Side-chain substitutions in a minibinder against a GCN5-related acetyltransferase

A phenylalanine on a β-strand of the target sits in the middle of the site considered here, with hydrophobic helix residues beside it and acidic side chains toward the edges. The target is a GCN5-related N-acetyltransferase from Acetivibrio thermocellus, and the binder is a 79-residue minibinder. All structures and binding outcomes are computed, and none has been tested by experiment.

Target sequence: MIHFPHKSIEEIHSFLEVVSAEWQKKEPSYYEFAIVYDSVHIGAVCVYLNEDRTEGELGWILNKKYWGRGFATEAALAIKSFAINQLKVKKLLARCDCRNLNSARLMEKIGLSFESKSERQYPDERGVAGELIYSCVVIDE

Starting binder: HILYFVFLNQERNELIILAYDKDKNELLQYVIKSVDDGLTFRPPETEDGIEFTFIVDPETGKQTLFIEKGDDVKVVNLN

The binder's first strand pairs with the target's, its Y4 and V6 forming backbone hydrogen bonds to target V36 and A34. Binder F5, F7, I16 and L18 gather around the central phenylalanine, target F33. Each variant is compared with the parent, the best design up to that point, which stays in place unless a variant improves on it.

If we introduce L to K at position 3, F to I at position 7 and L to F at position 18, predicted binding is far looser. No reliable pose emerges. In the parent, L3 lies against target Y37 and F71, while F7 and L18 flank target F33. Three hydrophobic contacts are disturbed together, so their effects cannot be separated.

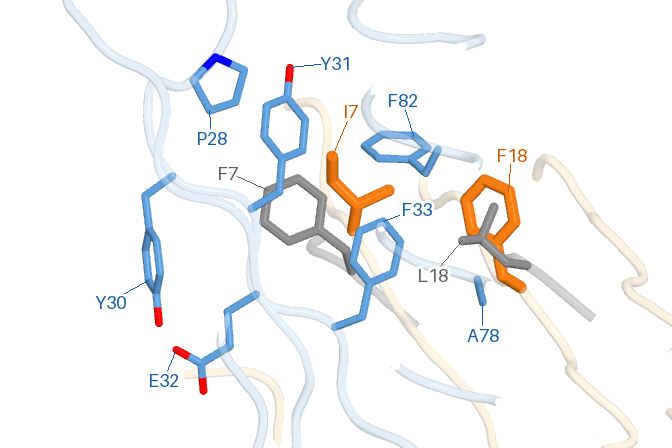
Binder F to I at position 7 and L to F at position 18, overlaid on the parent's pose near target Y31, F33 and F82, with old side chains gray, new ones orange and target residues blue. Throughout, dashed lines are the polar contacts of just the one model drawn; the description keeps to bonds found in a majority of the models.

With F to L at position 5, N to S at position 9 and L to Q at position 18, the binder is predicted to hold the target less firmly. Its L5 keeps the phenylalanine's partners, and S9 only grazes target P28. Q18 leaves target F33 and F82 to hydrogen-bond with the backbone of A78, plausibly a poor exchange for hydrophobic packing.

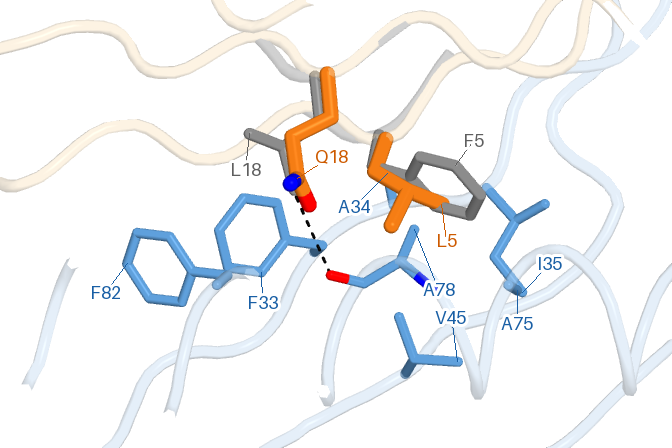
Binder F to L at position 5 and L to Q at position 18, with target F33, I35, A78 and F82.

In the variant with L to K at position 18 alone, predicted recognition is poorer. The lysine still touches target F33 and F82 and adds a hydrogen bond to Q86, but binder I16 loses target F82 and binder L27 loses target A78. A charge on this aromatic patch seems to loosen the packing around it.

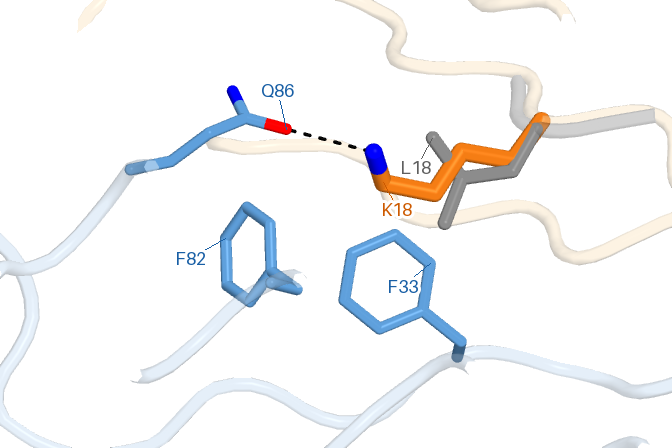
Binder L to K at position 18, with the parent overlaid on the variant's pose, beside target F33, F82 and Q86.

Given Y to V at position 4, N to I at position 9 and D to P at position 72, expected binding is greatly diminished. The binder finds no dependable placement. In the parent these residues pair with target V36, touch P28 and hydrogen-bond to S39, respectively. The last two substitutions remove polar groups, and proline also constrains the backbone, but no single cause is isolated.

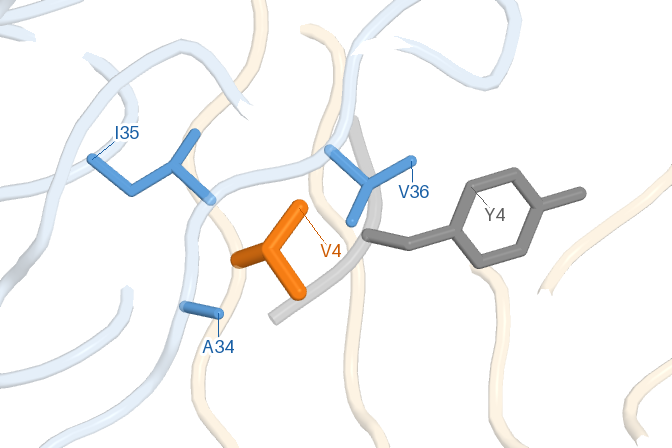
Binder Y to V at position 4, overlaid on the parent's pose beside target A34, I35 and V36.

Y to A at position 4 is a large predicted loss for binding. No convincing complex forms. The contacts do not explain this, since the tyrosine binds target V36 through backbone atoms that alanine also has. Its side chain may help hold the binder's strand in shape for pairing.

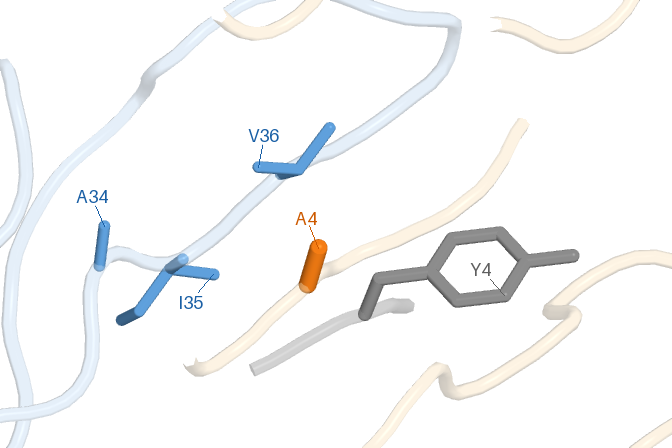
Binder Y to A at position 4, overlaid on the parent's pose beside target A34, I35 and V36.

If we introduce F to W at position 5, R to K at position 12 and I to T at position 67, binding is predicted to loosen sharply. The pose becomes uncertain. Binder F5 occupies a pocket of target F33, I35, V45, A75 and A78, which tryptophan may overfill. The other substitutions alter a salt bridge to target E27 and packing on V36 and S39, and could also contribute.

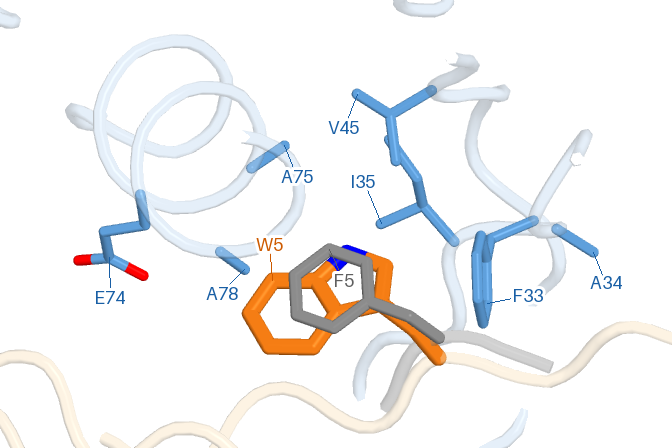
Binder F to W at position 5, overlaid on the parent's pose among target F33, I35, V45, A75 and A78.

With H to F at position 1, the modelled hold on the target is far weaker. No trustworthy pose remains. The histidine rests on target Y37 and F71 while hydrogen-bonding to E74. Phenylalanine offers a ring but no polar group, which suggests that this carboxylate needs a partner.

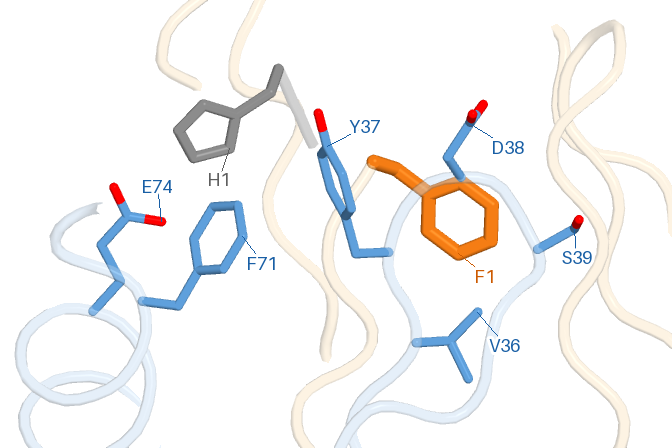
Binder H to F at position 1, overlaid on the parent's pose near target Y37, F71 and E74.

In the variant with K to L at position 69, predicted recognition is better. A salt bridge to target D38 gives way to simple packing on that residue, and binder D72 loses its hydrogen bond to target S39. The contacts alone do not account for the gain, though exposed salt bridges are often worth little and leucine suits a strand. This variant becomes the parent.

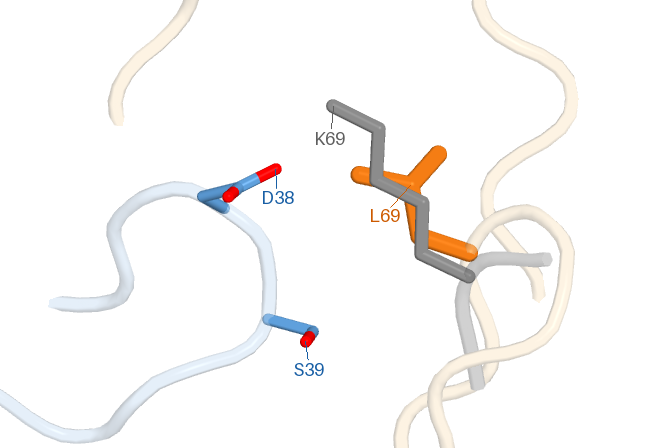
Binder K to L at position 69, with target D38 and S39.

Given Y to S at position 20, L to S at position 28 and F to D at position 41, expected binding is diminished. Binder S20 hydrogen-bonds to target E74, but binder K22 loses its salt bridge there, and binder I67 leaves target V36 and S39. Positions 28 and 41 make no lasting target contact, so polar residues there may instead unsettle the binder's fold.

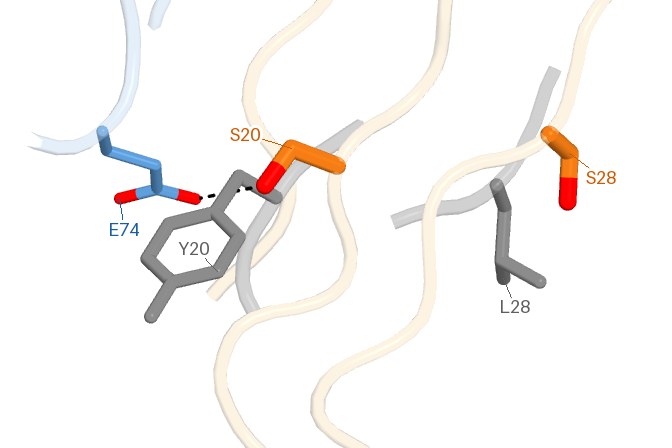
Binder Y to S at position 20 and L to S at position 28, with target E74.

Combining F to H at position 5, I to L at position 16 and K to V at position 74 is a major predicted loss. The complex has no settled arrangement. Histidine would bring polar atoms into the hydrophobic pocket, a plausible cause, although I16's packing on target F33 and F82 and K74's on S39 and V40 are also at stake.

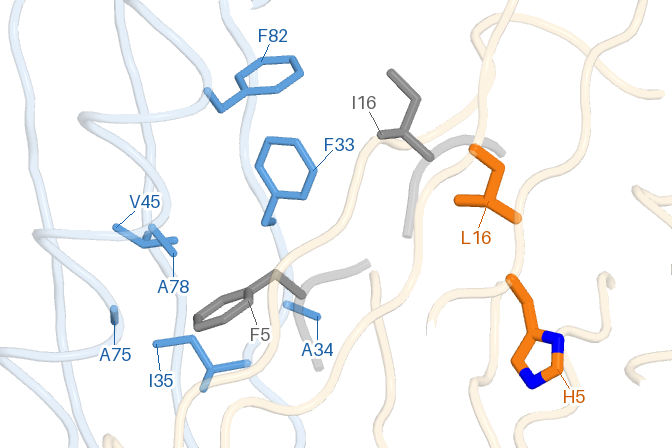
Binder F to H at position 5 and I to L at position 16, overlaid on the parent's pose near target F33, I35 and F82.

If we introduce Y to F at position 4, E to D at position 11 and K to L at position 22, predicted binding is much looser. No reliable pose is found. Binder E11 only brushes the target's K25 to P28 loop, so suspicion falls more on the missing tyrosine hydroxyl or on removing K22's salt bridge to target E74.

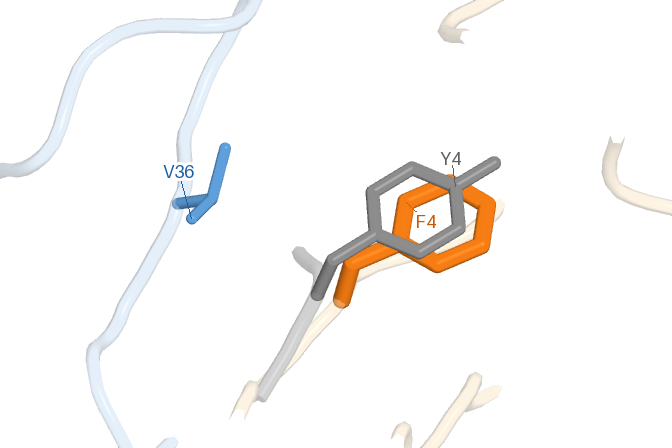
Binder Y to F at position 4, overlaid on the parent's pose beside target V36.

With V to A at position 6, L to A at position 69 and K to R at position 74, the binder is predicted to hold far less firmly. Its placement is unresolved. Alanine favors strands less than valine and might weaken pairing with target A34, while the other substitutions change side chains that rest on target D38, S39 and V40.

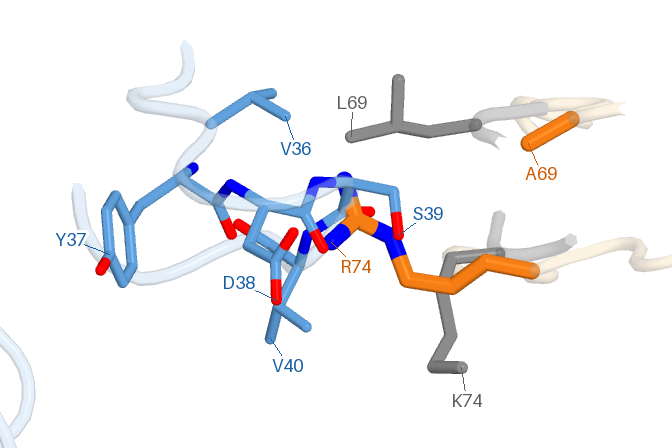
Binder K to R at position 74 and L to A at position 69, overlaid on the parent's pose near target D38, S39 and V40.

In the variant with F to W at position 5, N to H at position 9 and K to D at position 74, predicted recognition is far poorer. Tryptophan again accompanies the loss of a credible pose, consistent with a pocket of limited size. However, the contact with target P28 is also altered, and the new aspartate could be repelled by nearby target D38.

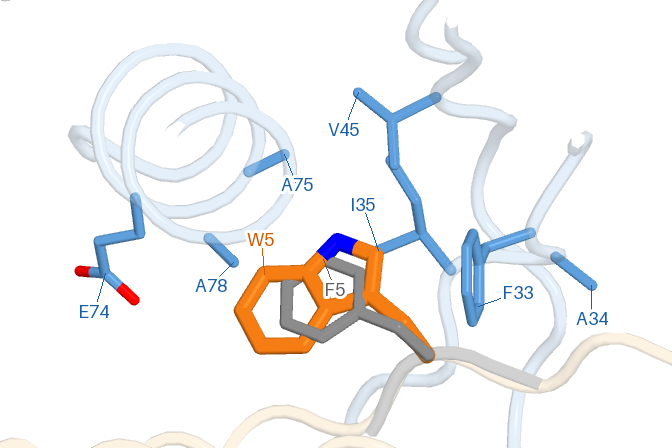
Binder F to W at position 5, overlaid on the parent's pose among target F33, I35, V45 and A78.

Given H to R at position 1, L to M at position 18 and V to M at position 76, expected binding is improved. Binder R1 keeps the packing on target Y37 and F71, forms a salt bridge with E74 and hydrogen-bonds to the backbone of R69. Binder M18 adds target A78 to F33 and F82, and M76 adds target A34 to H41. Each longer side chain reaches something new, so any may contribute. All three pass into the new parent.

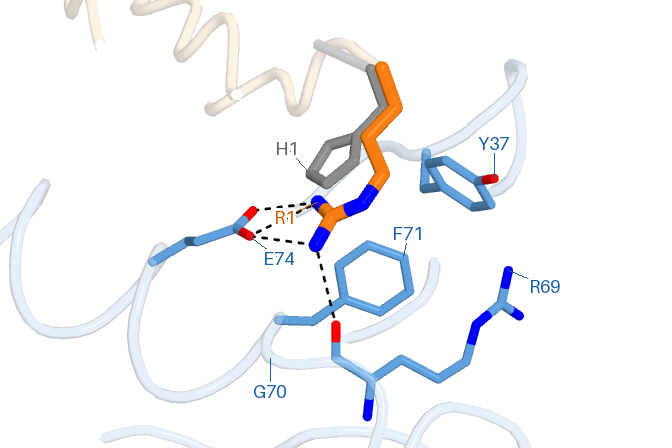
Binder H to R at position 1, with target Y37, R69, F71 and E74.

F to Y at position 7 is predicted to be roughly binding-neutral. The ring keeps its contacts with target Y31, E32 and F33, and the hydroxyl apparently neither clashes nor finds a partner. The parent keeps its phenylalanine.

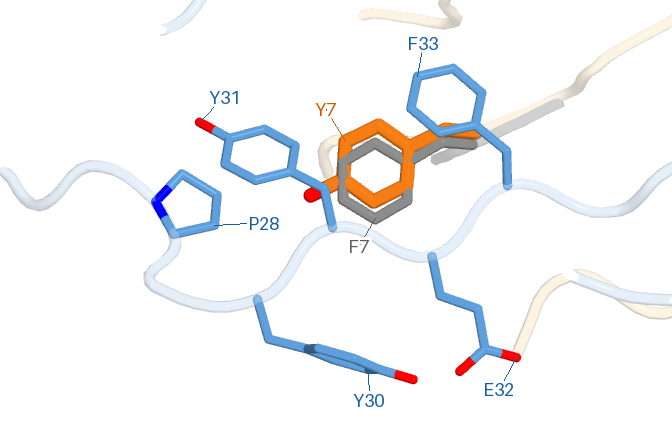
Binder F to Y at position 7, with target Y31, E32 and F33.

If we introduce F to I at position 5, F to V at position 7 and L to K at position 27, modelled binding is far looser. No dependable complex results. Both rings beside target F33 become smaller, branched side chains, and a charge replaces the leucine on target A78. Together these probably erode the hydrophobic center.

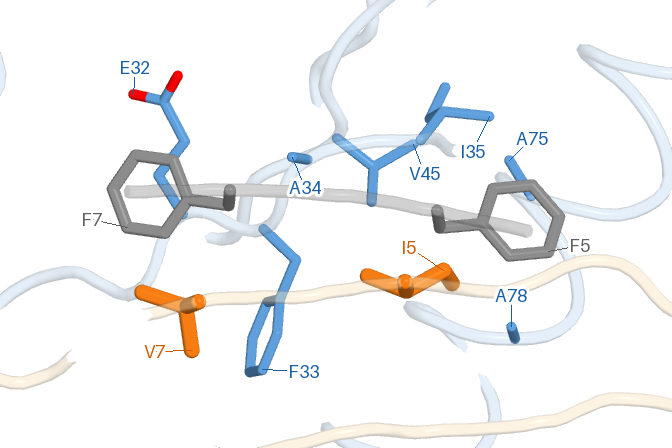
Binder F to I at position 5 and F to V at position 7, overlaid on the parent's pose near target F33, I35 and A78.

With K to R at position 22, the binder is predicted to hold about as firmly. Arginine retains the salt bridge to target E74 and adds contacts with F71 and the backbone of R69. Binder R1 already engages both, which may be why they bring no clear benefit. Lysine stays.

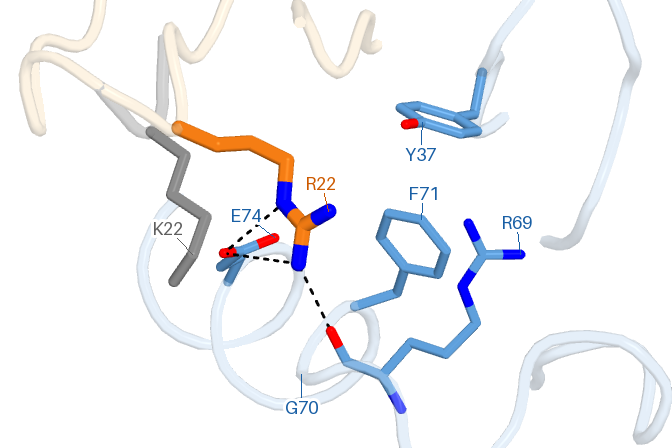
Binder K to R at position 22, with target R69, F71 and E74.

In the variant with R to Q at position 1, F to L at position 5 and K to M at position 74, predicted recognition is much poorer. Binder Q1 touches only target Y37, giving up F71, R69 and E74, and L5 loses target A78. Binder M74 spreads over target V36, S39, V40 and H41, while its neighbors I67, L69 and M76 each lose a contact. The missing arginine is a likely contributor, though it is not isolated.

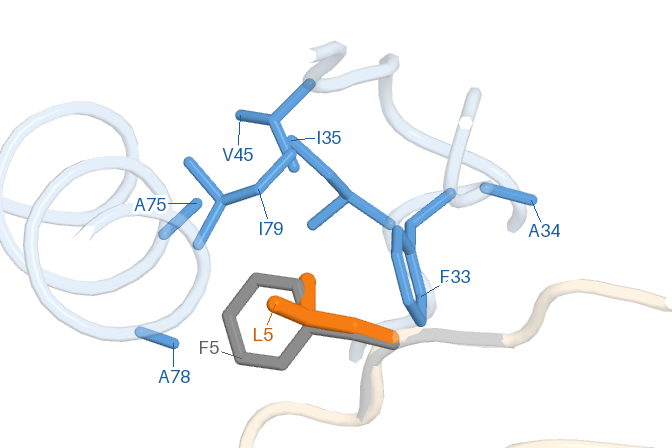
Binder F to L at position 5, with target F33, I35, V45, A75 and A78.

Given F to L at position 5, F to Y at position 7 and R to N at position 12, expected binding is essentially unaltered. Binder L5 keeps most of the pocket, missing target I35, and Y7 stays on target Y31 and F33. The salt bridge from position 12 to target E27 disappears at little apparent cost. Since leucine is tolerated here, the earlier losses involving it probably owe more to the accompanying substitutions. The parent is retained.

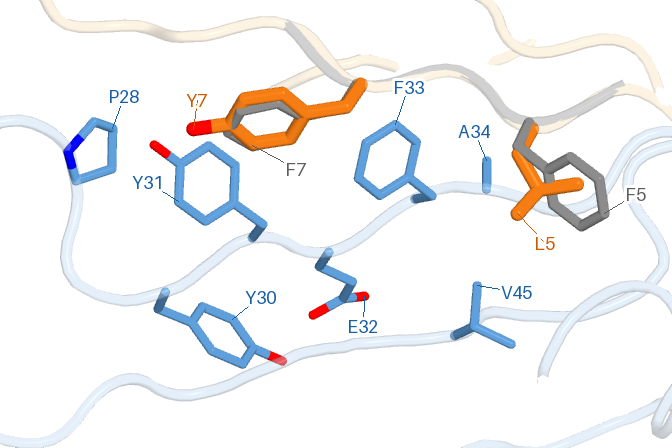
Binder F to L at position 5 and F to Y at position 7, with target Y31, F33 and V45.

The best design overall carries H to R at position 1, L to M at position 18, K to L at position 69 and V to M at position 76. Its interface is modelled with confidence, and its predicted binding is far better than that of the starting binder.

Final binder: RILYFVFLNQERNELIIMAYDKDKNELLQYVIKSVDDGLTFRPPETEDGIEFTFIVDPETGKQTLFIELGDDVKVMNLN

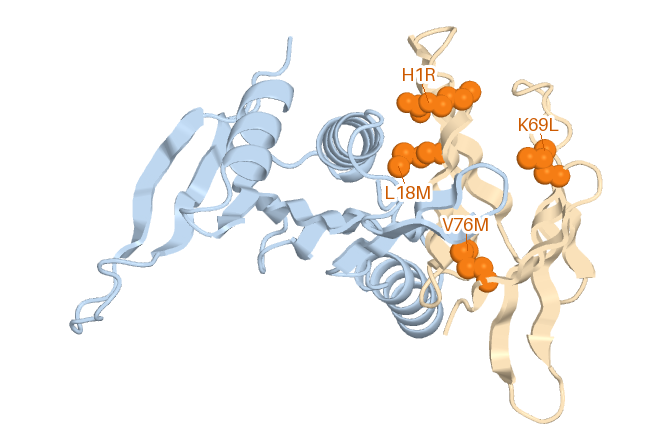
The final complex, with the target pale blue, the binder pale orange and the side chains that differ from the start as orange spheres.

The predictions favor a binder that pairs its first strand with target A34 and V36 through positions 4 and 6, keeps tyrosine at position 4, and covers target F33 with hydrophobic side chains. Binder position 5 suits phenylalanine or leucine, position 7 phenylalanine or tyrosine, and position 18 methionine or leucine alongside I16. Around target E74 they favor positive partners, with arginine at binder position 1 and lysine or arginine at 22. Near target D38 they prefer leucine to lysine at binder position 69, and methionine at 76 fits against target A34 and H41.

The clearest substitutions to avoid are phenylalanine at position 1, alanine at 4 and lysine at 18. Tryptophan, histidine or isoleucine at position 5, non-aromatic residues at 7, glutamine at 18 and polar replacements at 28 and 41 are also suspect, though each is seen only alongside other substitutions.